# Side-chain replacements in an antibody Fv against a bacterial cytoplasmic protein

The surface that the binder covers on its target, a bacterial cytoplasmic protein, is a largely hydrophobic patch of helices and loops bordered by polar residues. The binder is an antibody Fv with a heavy chain (HC) and a light chain (LC), each numbered sequentially.

Target: MKNVVLFAFRGDSMCFIHVLLYGIELSESGINIRVVLEGESTKLIPELYNENSPLYNLAQKAIKLNLFEGVCKACSTMMGTIEEAKKRNLNILSDMSGHAGMARFINNGFEVITF

Starting design: VH: QVQLVQSGAEVKKPGSSVKVSCKASGGTIRALFVSWVRQAPGQGLEWMGWIFRKYDLLNYAQKFQGRVIITADESSNTAYMELNSLKSEDTAVYYCAKIYHSFFRGPSHSSHLYIDIWGQGTMVTVSS VL: DIVLTQTPLSLPVSLGDQASISCRSSQSLLLDNGDNSLHWYLQKPGQSPKLLIYKASNRYSGVPDRFSGSGSGTDFTLKISRVEAEDLGVYFCSQIMFLTPVTFGAGTKLELK

Computed backbone of the complex, before any changes:
């Protein structure tokens, strides 16, 4: 089984839609796929749960497919979204100096793709 | 070349509903990013919401949330906009419109959106 | 919501005049890639709107070169170098930033003096 993790750094919502699309595509192709929210993408956390958001339907599909590994603690704190992440029971990742690290994925055979 | 042809004019009473159709040709409705926009007489344009079935994009303007239903029927290649609990201020021309998008063009992540094709419009008159 | 303010709301002209229409946005429309999400439409009487300019400065297919768009960020301008009779109607600016509602300017009516 192939293992892929997508690290989303950019906060541009029209760029982020690709993270969701590829996450869903790879999952439906039988790949073990995970998505990590890093950097400015952590500002989008409320949009994933906002039914008035254009991202909502894709985000909820990704949630139902269990794609979100977690979100960066330091970045979501900086973007003001840490409390929304906790409320939604997203994993808060801080294994790299308060940020979401890549090493545990690489060590477990994941291919890392950044956005 | 994509074309959008809408259903004919309707006269409705307050409290009723209207369902405007938008039939696509030159493309499949599933693969079209379709927006609904209305224009009250002598007034500007007001966005109501959009649908893109291929990618599960569905979004309503907050003003219409709970009153508007936007759907797409692949078998008839037709999008629909239904507006419930009609009031006289809902009297307007209702347009369906195609949004150009670049979501899937190459690795640049350069996405831009604009309406490039409009339907001919459907006049809906709400009067007692 | 992003407010688009058009000036003037009415623009009387003689045929052959140069015309200039302003659209100001309450928020920047500049995307990360350097494009501006500001578009111009013409609505002739009894017709649906038609696209003239997309991404601030790009003429849509079939639009005469007497139409030009300029501006960036919050301030945008549509110019018509020599107004012709078929140019009369109402001009709208519009933006689509995706996470916020689509909005339109109130319109500028280009009409004969």
């Amino acid at each position: 089984m192939k293992n892929v993790v997508l690290f989303a750094f950019r906060g541009d919502s029209m760029c982020f839609i690709h993270v969701l699309l590829y996450g869903i595509e790879l999952s439906e192709s039988g790949i073990n796929i995970r998505v990590v929210l890093e950097g400015e993408s952590t500002k989008l956390i409320p949009e994933l749960y906002n039914e008035n958001s254009p991202l909502y339907n894709l985000a909820q599909k990704a949630i139902k497919l269990n794609l979100f590994e977690g979100v960066c603690k330091a970045c979501s704190t900086m973007m003001g979204t840490i409390e929304e992440a906790k409320k939604r029971n997203l994993n808060i990742l801080s294994d790299m100096s308060g940020h979401a690290g890549m090493a545990r994925f690489i060590n477990n055979g994941f291919e890392v793709i950044t956005f | 070349q994509v074309q959008l042809v809408q259903s004919g004019a309707e006269v409705k009473k307050p409290g009723s509903s209207v369902k405007v159709s938008c039939k696509a040709s030159g493309g499949t409705i599933r693969a079209l990013f379709v927006s609904w926009v209305r224009q009250a007489p002598g007034q500007g344009l007001e966005w109501m919401g959009w649908i893109f079935r291929k990618y599960d994009l569905l979004n309503y303007a907050q003003k219409f949330q709970g009153r508007v239903i936007i759907t797409a029927d692949e078998s008839s290649n037709t999008a629909y906009m239904e507006l419930n609990s009609l009031k006289s201020e809902d009297t307007a021309v209702y347009y369906c419109a195609k949004i150009y998008h670049s979501f899937f063009r190459g690795p640049s992540h350069s996405s831009h959106l604009y309406i490039d094709i409009w339907g001919q419009g459907t006049m809906v008159t709400v009067s007692s | 919501d992003i407010v688009l303010t058009q000036t003037p709301l009415s623009l009387p002209v003689s045929l052959g005049d140069q015309a200039s229409i302003s659209c100001r946005s309450s928020q920047s429309l500049l995307l990360d890639n350097g494009d501006n999400s500001l578009h111009w439409y013409l609505q002739k009487p009894g017709q649906s709107p038609k696209l003239l300019i997309y991404k601030a400065s790009n003429r849509y297919s079939g639009v005469p070169d007497r139409f030009s768009g300029s501006g960036s960020g919050t301030d945008f301008t549509l110019k018509i170098s020599r107004v012709e009779a078929e140019d009369l109607g109402v001009y709208f600016c519009s933006q689509i930033m995706f996470l916020t509602p689509v909005t339109f300017g109130a319109g500028t009516k280009l009409e004969l003096k």

At the outset, CDR-H2 lies against target I17, L21, P54 and L58, CDR-H3 against target M14, I17 and L21, and CDR-L3 mainly against target P54 and L55. Each variant is compared with the working design, the best one so far. All structures are predicted, and the binding outcomes are computed from them rather than measured.

## 1. HC F103W + LC L99I

HC F103W + LC L99I likely leaves binding neither tighter nor looser. The larger ring of HC W103, in CDR-H3, keeps target M14 and I17 and adds packing and a backbone hydrogen bond to target H18. LC I99 keeps the leucine's partners. HC P107 gains target F115 while LC F98 loses target L55, so gains and losses may cancel. The working design is unchanged.

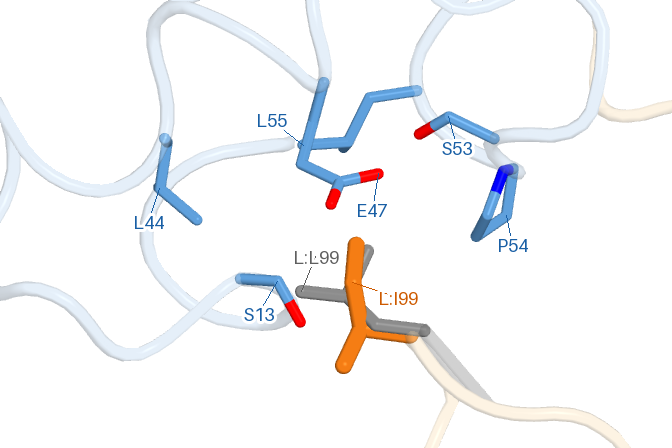
LC L99I, with the old side chain in gray, the new in orange, and target S13, E47, P54 and L55 in blue. Here and below, any dashes link polar atoms that lie close in one sampled model; the description keeps to bonds found in a majority of the models.

## 2. HC Y55K + HC L57F

For HC Y55K + HC L57F, the predicted outcome is far worse. In the working design, these CDR-H2 residues cover a hydrophobic strip, HC Y55 on target L21 and HC L57 on target I17 and L58. The variant cannot be placed reliably. Either a charge or extra bulk could disturb this strip, and the pair is discarded.

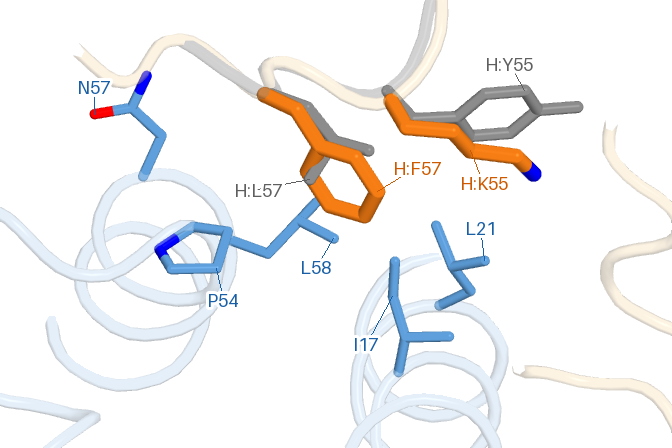
HC Y55K + HC L57F, laid onto the earlier pose, near target I17, L21 and L58.

## 3. HC Y55Q + HC L113D

If HC Y55Q + HC L113D is adopted, binding is expected to weaken greatly. The original side chains rest on target L21 and M14, respectively, and no dependable pose emerges without them. Both replacements offer polar groups to nonpolar partners, and burying the aspartate would probably be especially costly. Neither is kept.

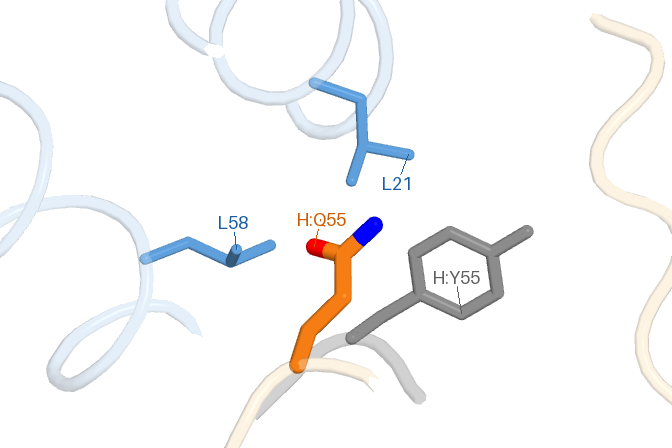
HC Y55Q, laid onto the earlier pose, near target L21 and L58.

## 4. HC H109G + LC L31Q

With HC H109G + LC L31Q, predicted affinity stays about the same. HC H109 only grazes target R10 and C15, whereas the glycine makes a backbone hydrogen bond to R10. In CDR-L1, the glutamine gives up the leucine's packing on target M14. One effect may offset the other, and the working design stands.

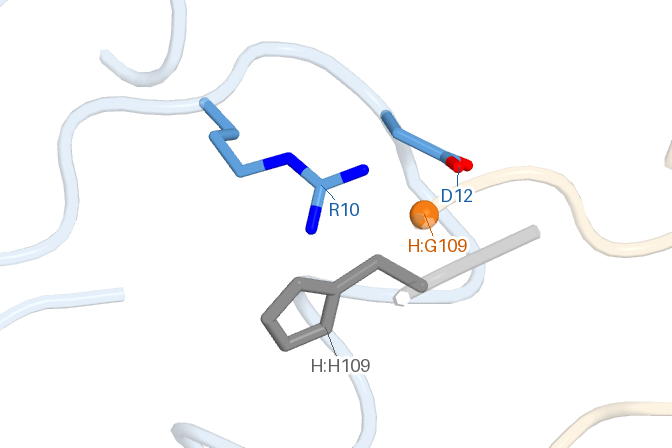
HC H109G near target R10 and D12, with the old binder laid onto the new pose.

## 5. HC F103L + HC H112T

The binder with HC F103L + HC H112T is predicted to be stronger, and becomes the working design. HC L103 keeps target M14 and exchanges target I17 for H18, while HC 112 has no persistent contact before or after. HC P107 now reaches target H18, Y22 and F115, although HC N59 loses its hydrogen bond to the target N52 backbone. CDR-H3 may be settling more snugly, through either replacement.

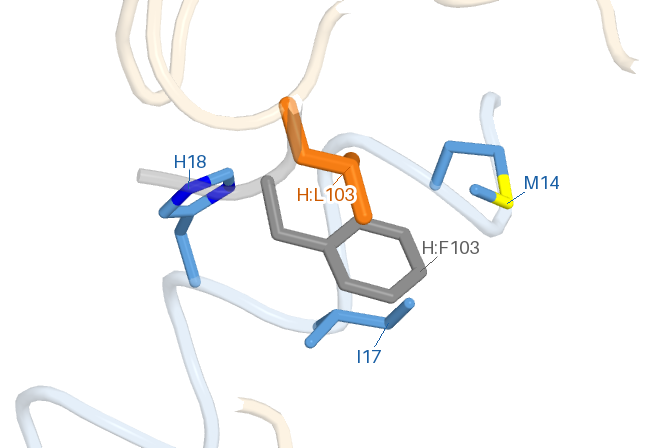
HC F103L beside target M14, I17 and H18.

## 6. HC L58I + HC N59M

HC L58I + HC N59M likely makes the binder tighter, and both are carried forward. HC 58 remains at the fringe, now brushing target S53 and P54 as well as N57. HC M59 packs on target P54 as the asparagine did; with the hydrogen bond already gone, a nonpolar side chain may suit the proline ring better. Nearby, HC D56 shifts from target L58 to N57, and HC L57 gains target L58. HC Y55 loses target H18, and LC D32 loses a salt bridge to target K43.

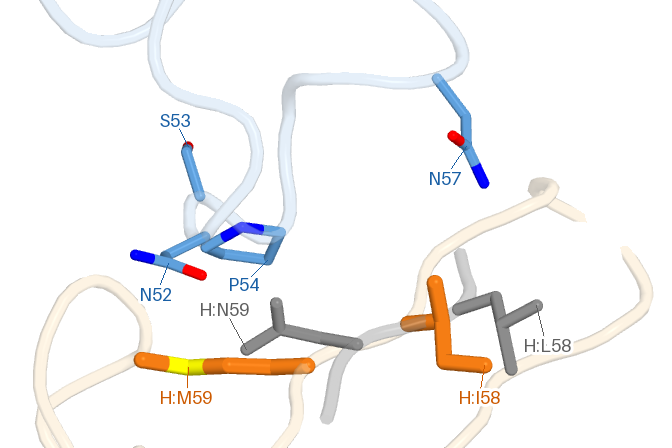
HC L58I + HC N59M beside target N52, S53, P54 and N57.

## 7. HC I58F + HC G106S + LC F98I

For HC I58F + HC G106S + LC F98I, the computed result is much worse, and the variant is dropped. The two HC positions hardly reach the target, but LC F98, in CDR-L3, spans target S13, M14, I17, P54 and L55. The new pose is uncertain. Losing that broad ring is a plausible cause, though the other replacements could distort their loops.

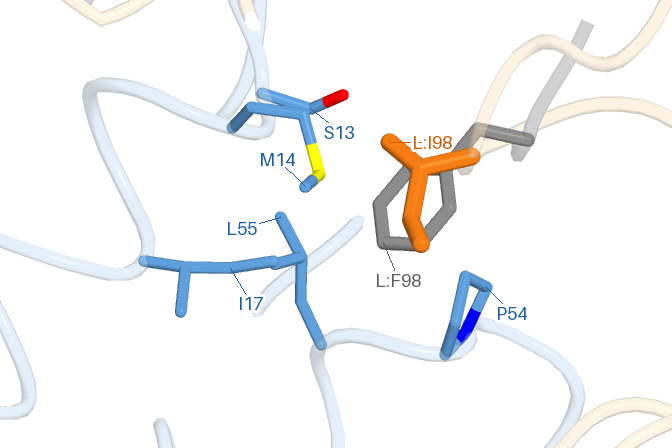
LC F98I with target S13, M14, I17, P54 and L55.

## 8. HC Y55L + HC I58L + LC I96L

If HC Y55L + HC I58L + LC I96L is introduced, the working design is expected to remain the better binder. HC L55 keeps target L21 but loses I17, which the tyrosine also covers. HC 58 stays marginal, and LC 96 has no lasting contact. CDR-H3 also loses its packing on target H18 and Y22 through HC P107, and its backbone hydrogen bond to target R10. Hydrophobicity alone may not suffice at HC 55.

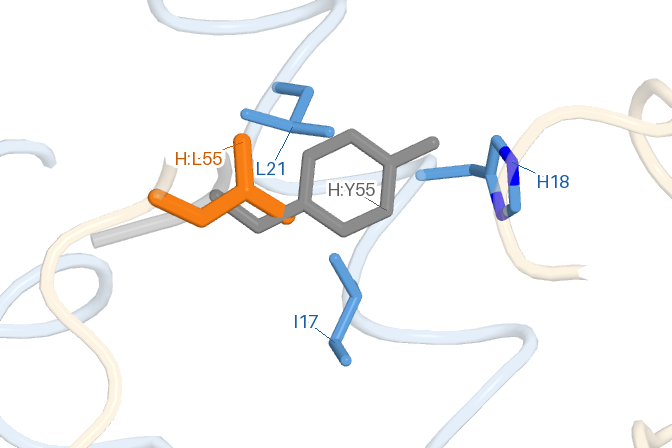
HC Y55L near target I17, H18 and L21.

## 9. HC Y55Q + HC D56G

With HC Y55Q + HC D56G, predicted affinity falls sharply, and the pair is set aside. The glutamine only skims target I17, L21 and L58, where the tyrosine packs firmly on the first two. The glycine nearly loses target N57, on which the aspartate rests. CDR-H2 thus appears to loosen at two adjacent points.

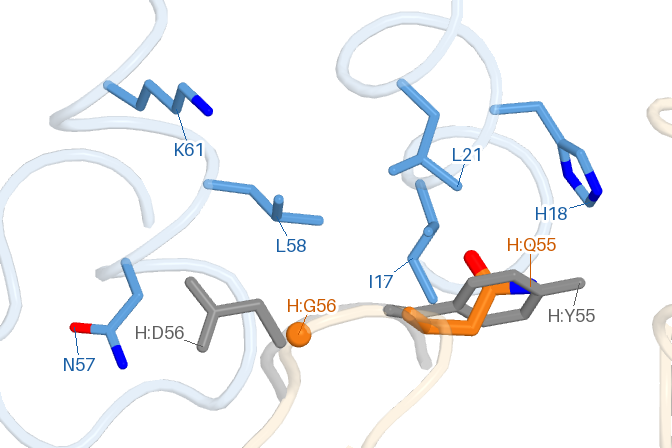
HC Y55Q + HC D56G near target I17, L21, N57 and L58.

## 10. HC S111E + LC F98Y + LC L99I

The binder with HC S111E + LC F98Y + LC L99I is predicted to be far weaker, and is not retained. Its placement is unresolved. LC L99I is tolerated in variant 1, so suspicion falls on the other two. Glutamate brings size and charge where serine grazes target M14, and tyrosine adds a hydroxyl to the mostly nonpolar surroundings of LC F98.

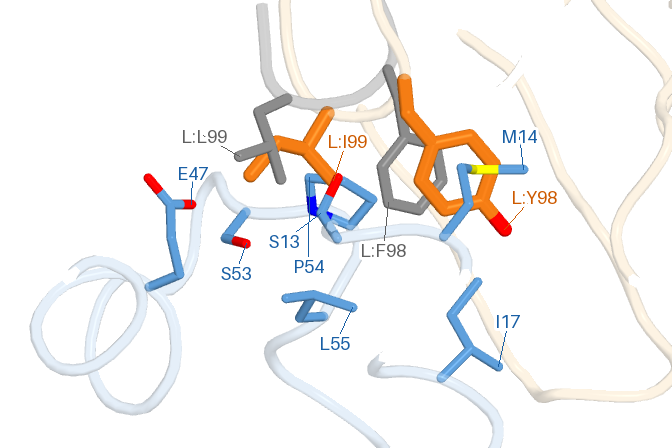
LC F98Y + LC L99I, laid onto the earlier pose, near target M14, E47, P54 and L55.

## 11. HC Y55W + HC D56V + LC F98V

HC Y55W + HC D56V + LC F98V likely makes the binder much looser, and is discarded. No trustworthy pose shows what replaces the packing on target I17, L21 and N57, or the broad contact of LC F98. Tryptophan may be too bulky at HC 55 and valine too small at LC 98, but the causes cannot be separated.

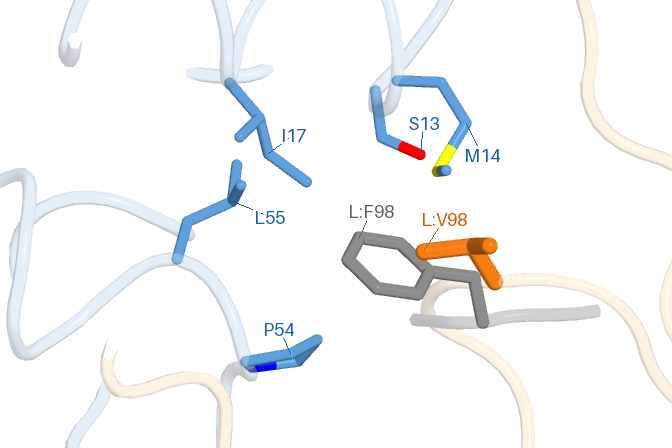
LC F98V with target S13, M14, I17, P54 and L55.

## 12. HC W50S + HC S111V

For HC W50S + HC S111V, the prediction is far worse, leaving the working design in place. HC W50, in CDR-H2, lies against target P54, a favorable pairing of aromatic and proline rings that serine cannot reproduce. Valine might also crowd target M14, which HC S111 scarcely meets. Without a reliable pose, both explanations are tentative.

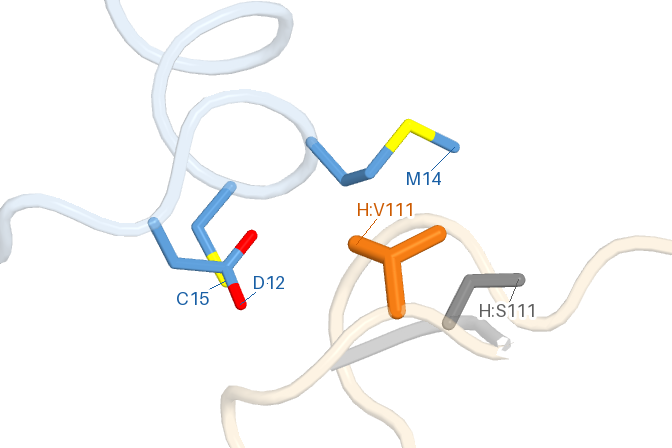
HC S111V, laid onto the earlier pose, near target D12, M14 and C15.

## 13. HC T28S + HC S108D + HC H109R

If HC T28S + HC S108D + HC H109R is introduced, the working design is expected to be outperformed, so all three are carried forward. HC 28, in CDR-H1, stays off the interface, and HC D108 preserves the backbone hydrogen bond to target R10. Where histidine only brushes target C15, HC R109 forms a backbone-to-backbone hydrogen bond with it and packs on target C15, H18 and F115. HC F104 gains target H18 and L21 as HC P107 withdraws from target H18, Y22 and F115. The long arginine plausibly anchors the loop, although its contribution is not isolated.

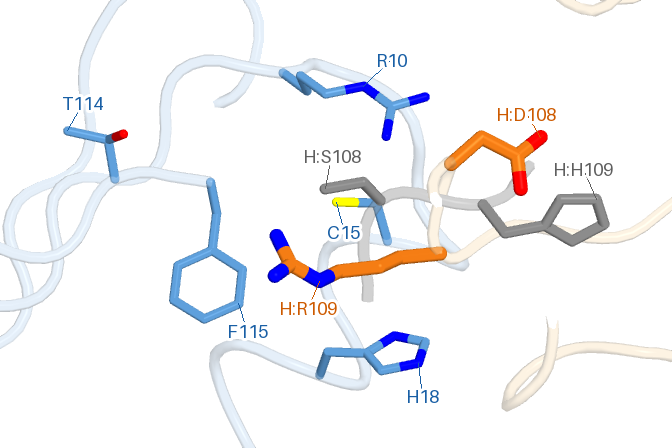
HC S108D + HC H109R with target R10, C15, H18 and F115.

## 14. HC G106P + LC D35N

With HC G106P + LC D35N, predicted affinity is diminished, and neither is kept. Neither position holds a contact before or after. Yet HC D108 loses its hydrogen bond to target R10, and HC R109 its hydrogen bond and packing with target C15. Proline may restrict a CDR-H3 conformation that glycine permits.

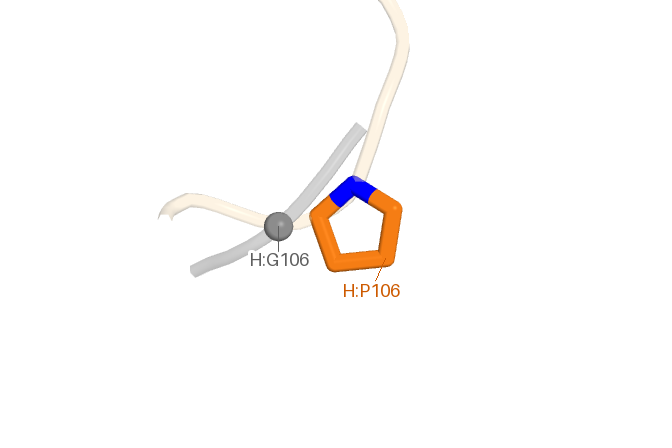
HC G106P, with no target residue close enough to be drawn.

## 15. LC D32S + LC I96L

The binder with LC D32S + LC I96L is predicted to be much weaker, and is dropped. LC S32 gains a hydrogen bond to target D12 that the aspartate lacks, and LC 96 stays out of contact. However, HC R109 loses its hydrogen bond to target C15 and its packing on target H18 and F115. The local contacts do not explain this indirect loss.

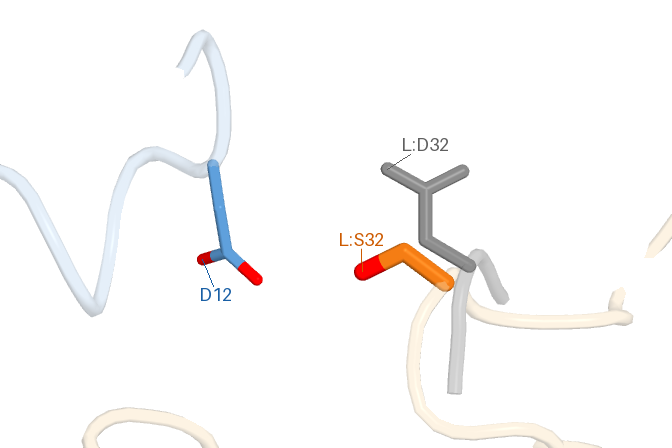
LC D32S beside target D12.

## The final design and what the target wants

The best design overall is variant 13, which carries HC T28S + L58I + N59M + F103L + S108D + H109R + H112T and the original LC. Its interface is confidently modelled, and it is predicted to bind far better than the starting design.

Final design: VH: QVQLVQSGAEVKKPGSSVKVSCKASGGSIRALFVSWVRQAPGQGLEWMGWIFRKYDLIMYAQKFQGRVIITADESSNTAYMELNSLKSEDTAVYYCAKIYHSLFRGPDRSSTLYIDIWGQGTMVTVSS VL: DIVLTQTPLSLPVSLGDQASISCRSSQSLLLDNGDNSLHWYLQKPGQSPKLLIYKASNRYSGVPDRFSGSGSGTDFTLKISRVEAEDLGVYFCSQIMFLTPVTFGAGTKLELK

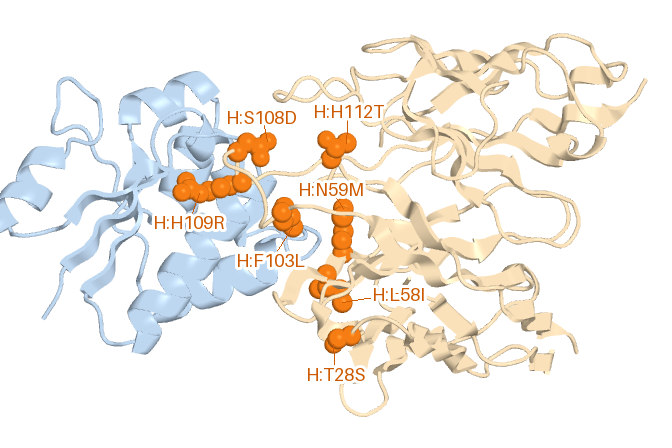
The final complex, with the target in pale blue, the binder in pale orange and the side chains that differ from the start as orange spheres.

The predictions favor broad nonpolar coverage of the central patch. Aromatic rings suit HC W50 on target P54, HC Y55 and F104 on target L21, and LC F98 across target M14, I17, P54 and L55. Aliphatic side chains suit HC L57 on target I17 and L58, HC M59 and LC L99 on target P54, and HC L103 and L113 on target M14.

At the border, they favor hydrogen bonds from HC D56 to target N57 and from HC S110 to target D12. Backbone hydrogen bonds tie HC L103, D108 and R109 to target H18, R10 and C15, respectively, with the long arginine also reaching target F115.

The predictions weigh against replacing HC Y55 or LC F98, even with other aromatics, and against putting charge on the hydrophobic patch, enlarging HC S111 or stiffening HC G106. Because every variant combines replacements, these preferences remain inferences about individual positions.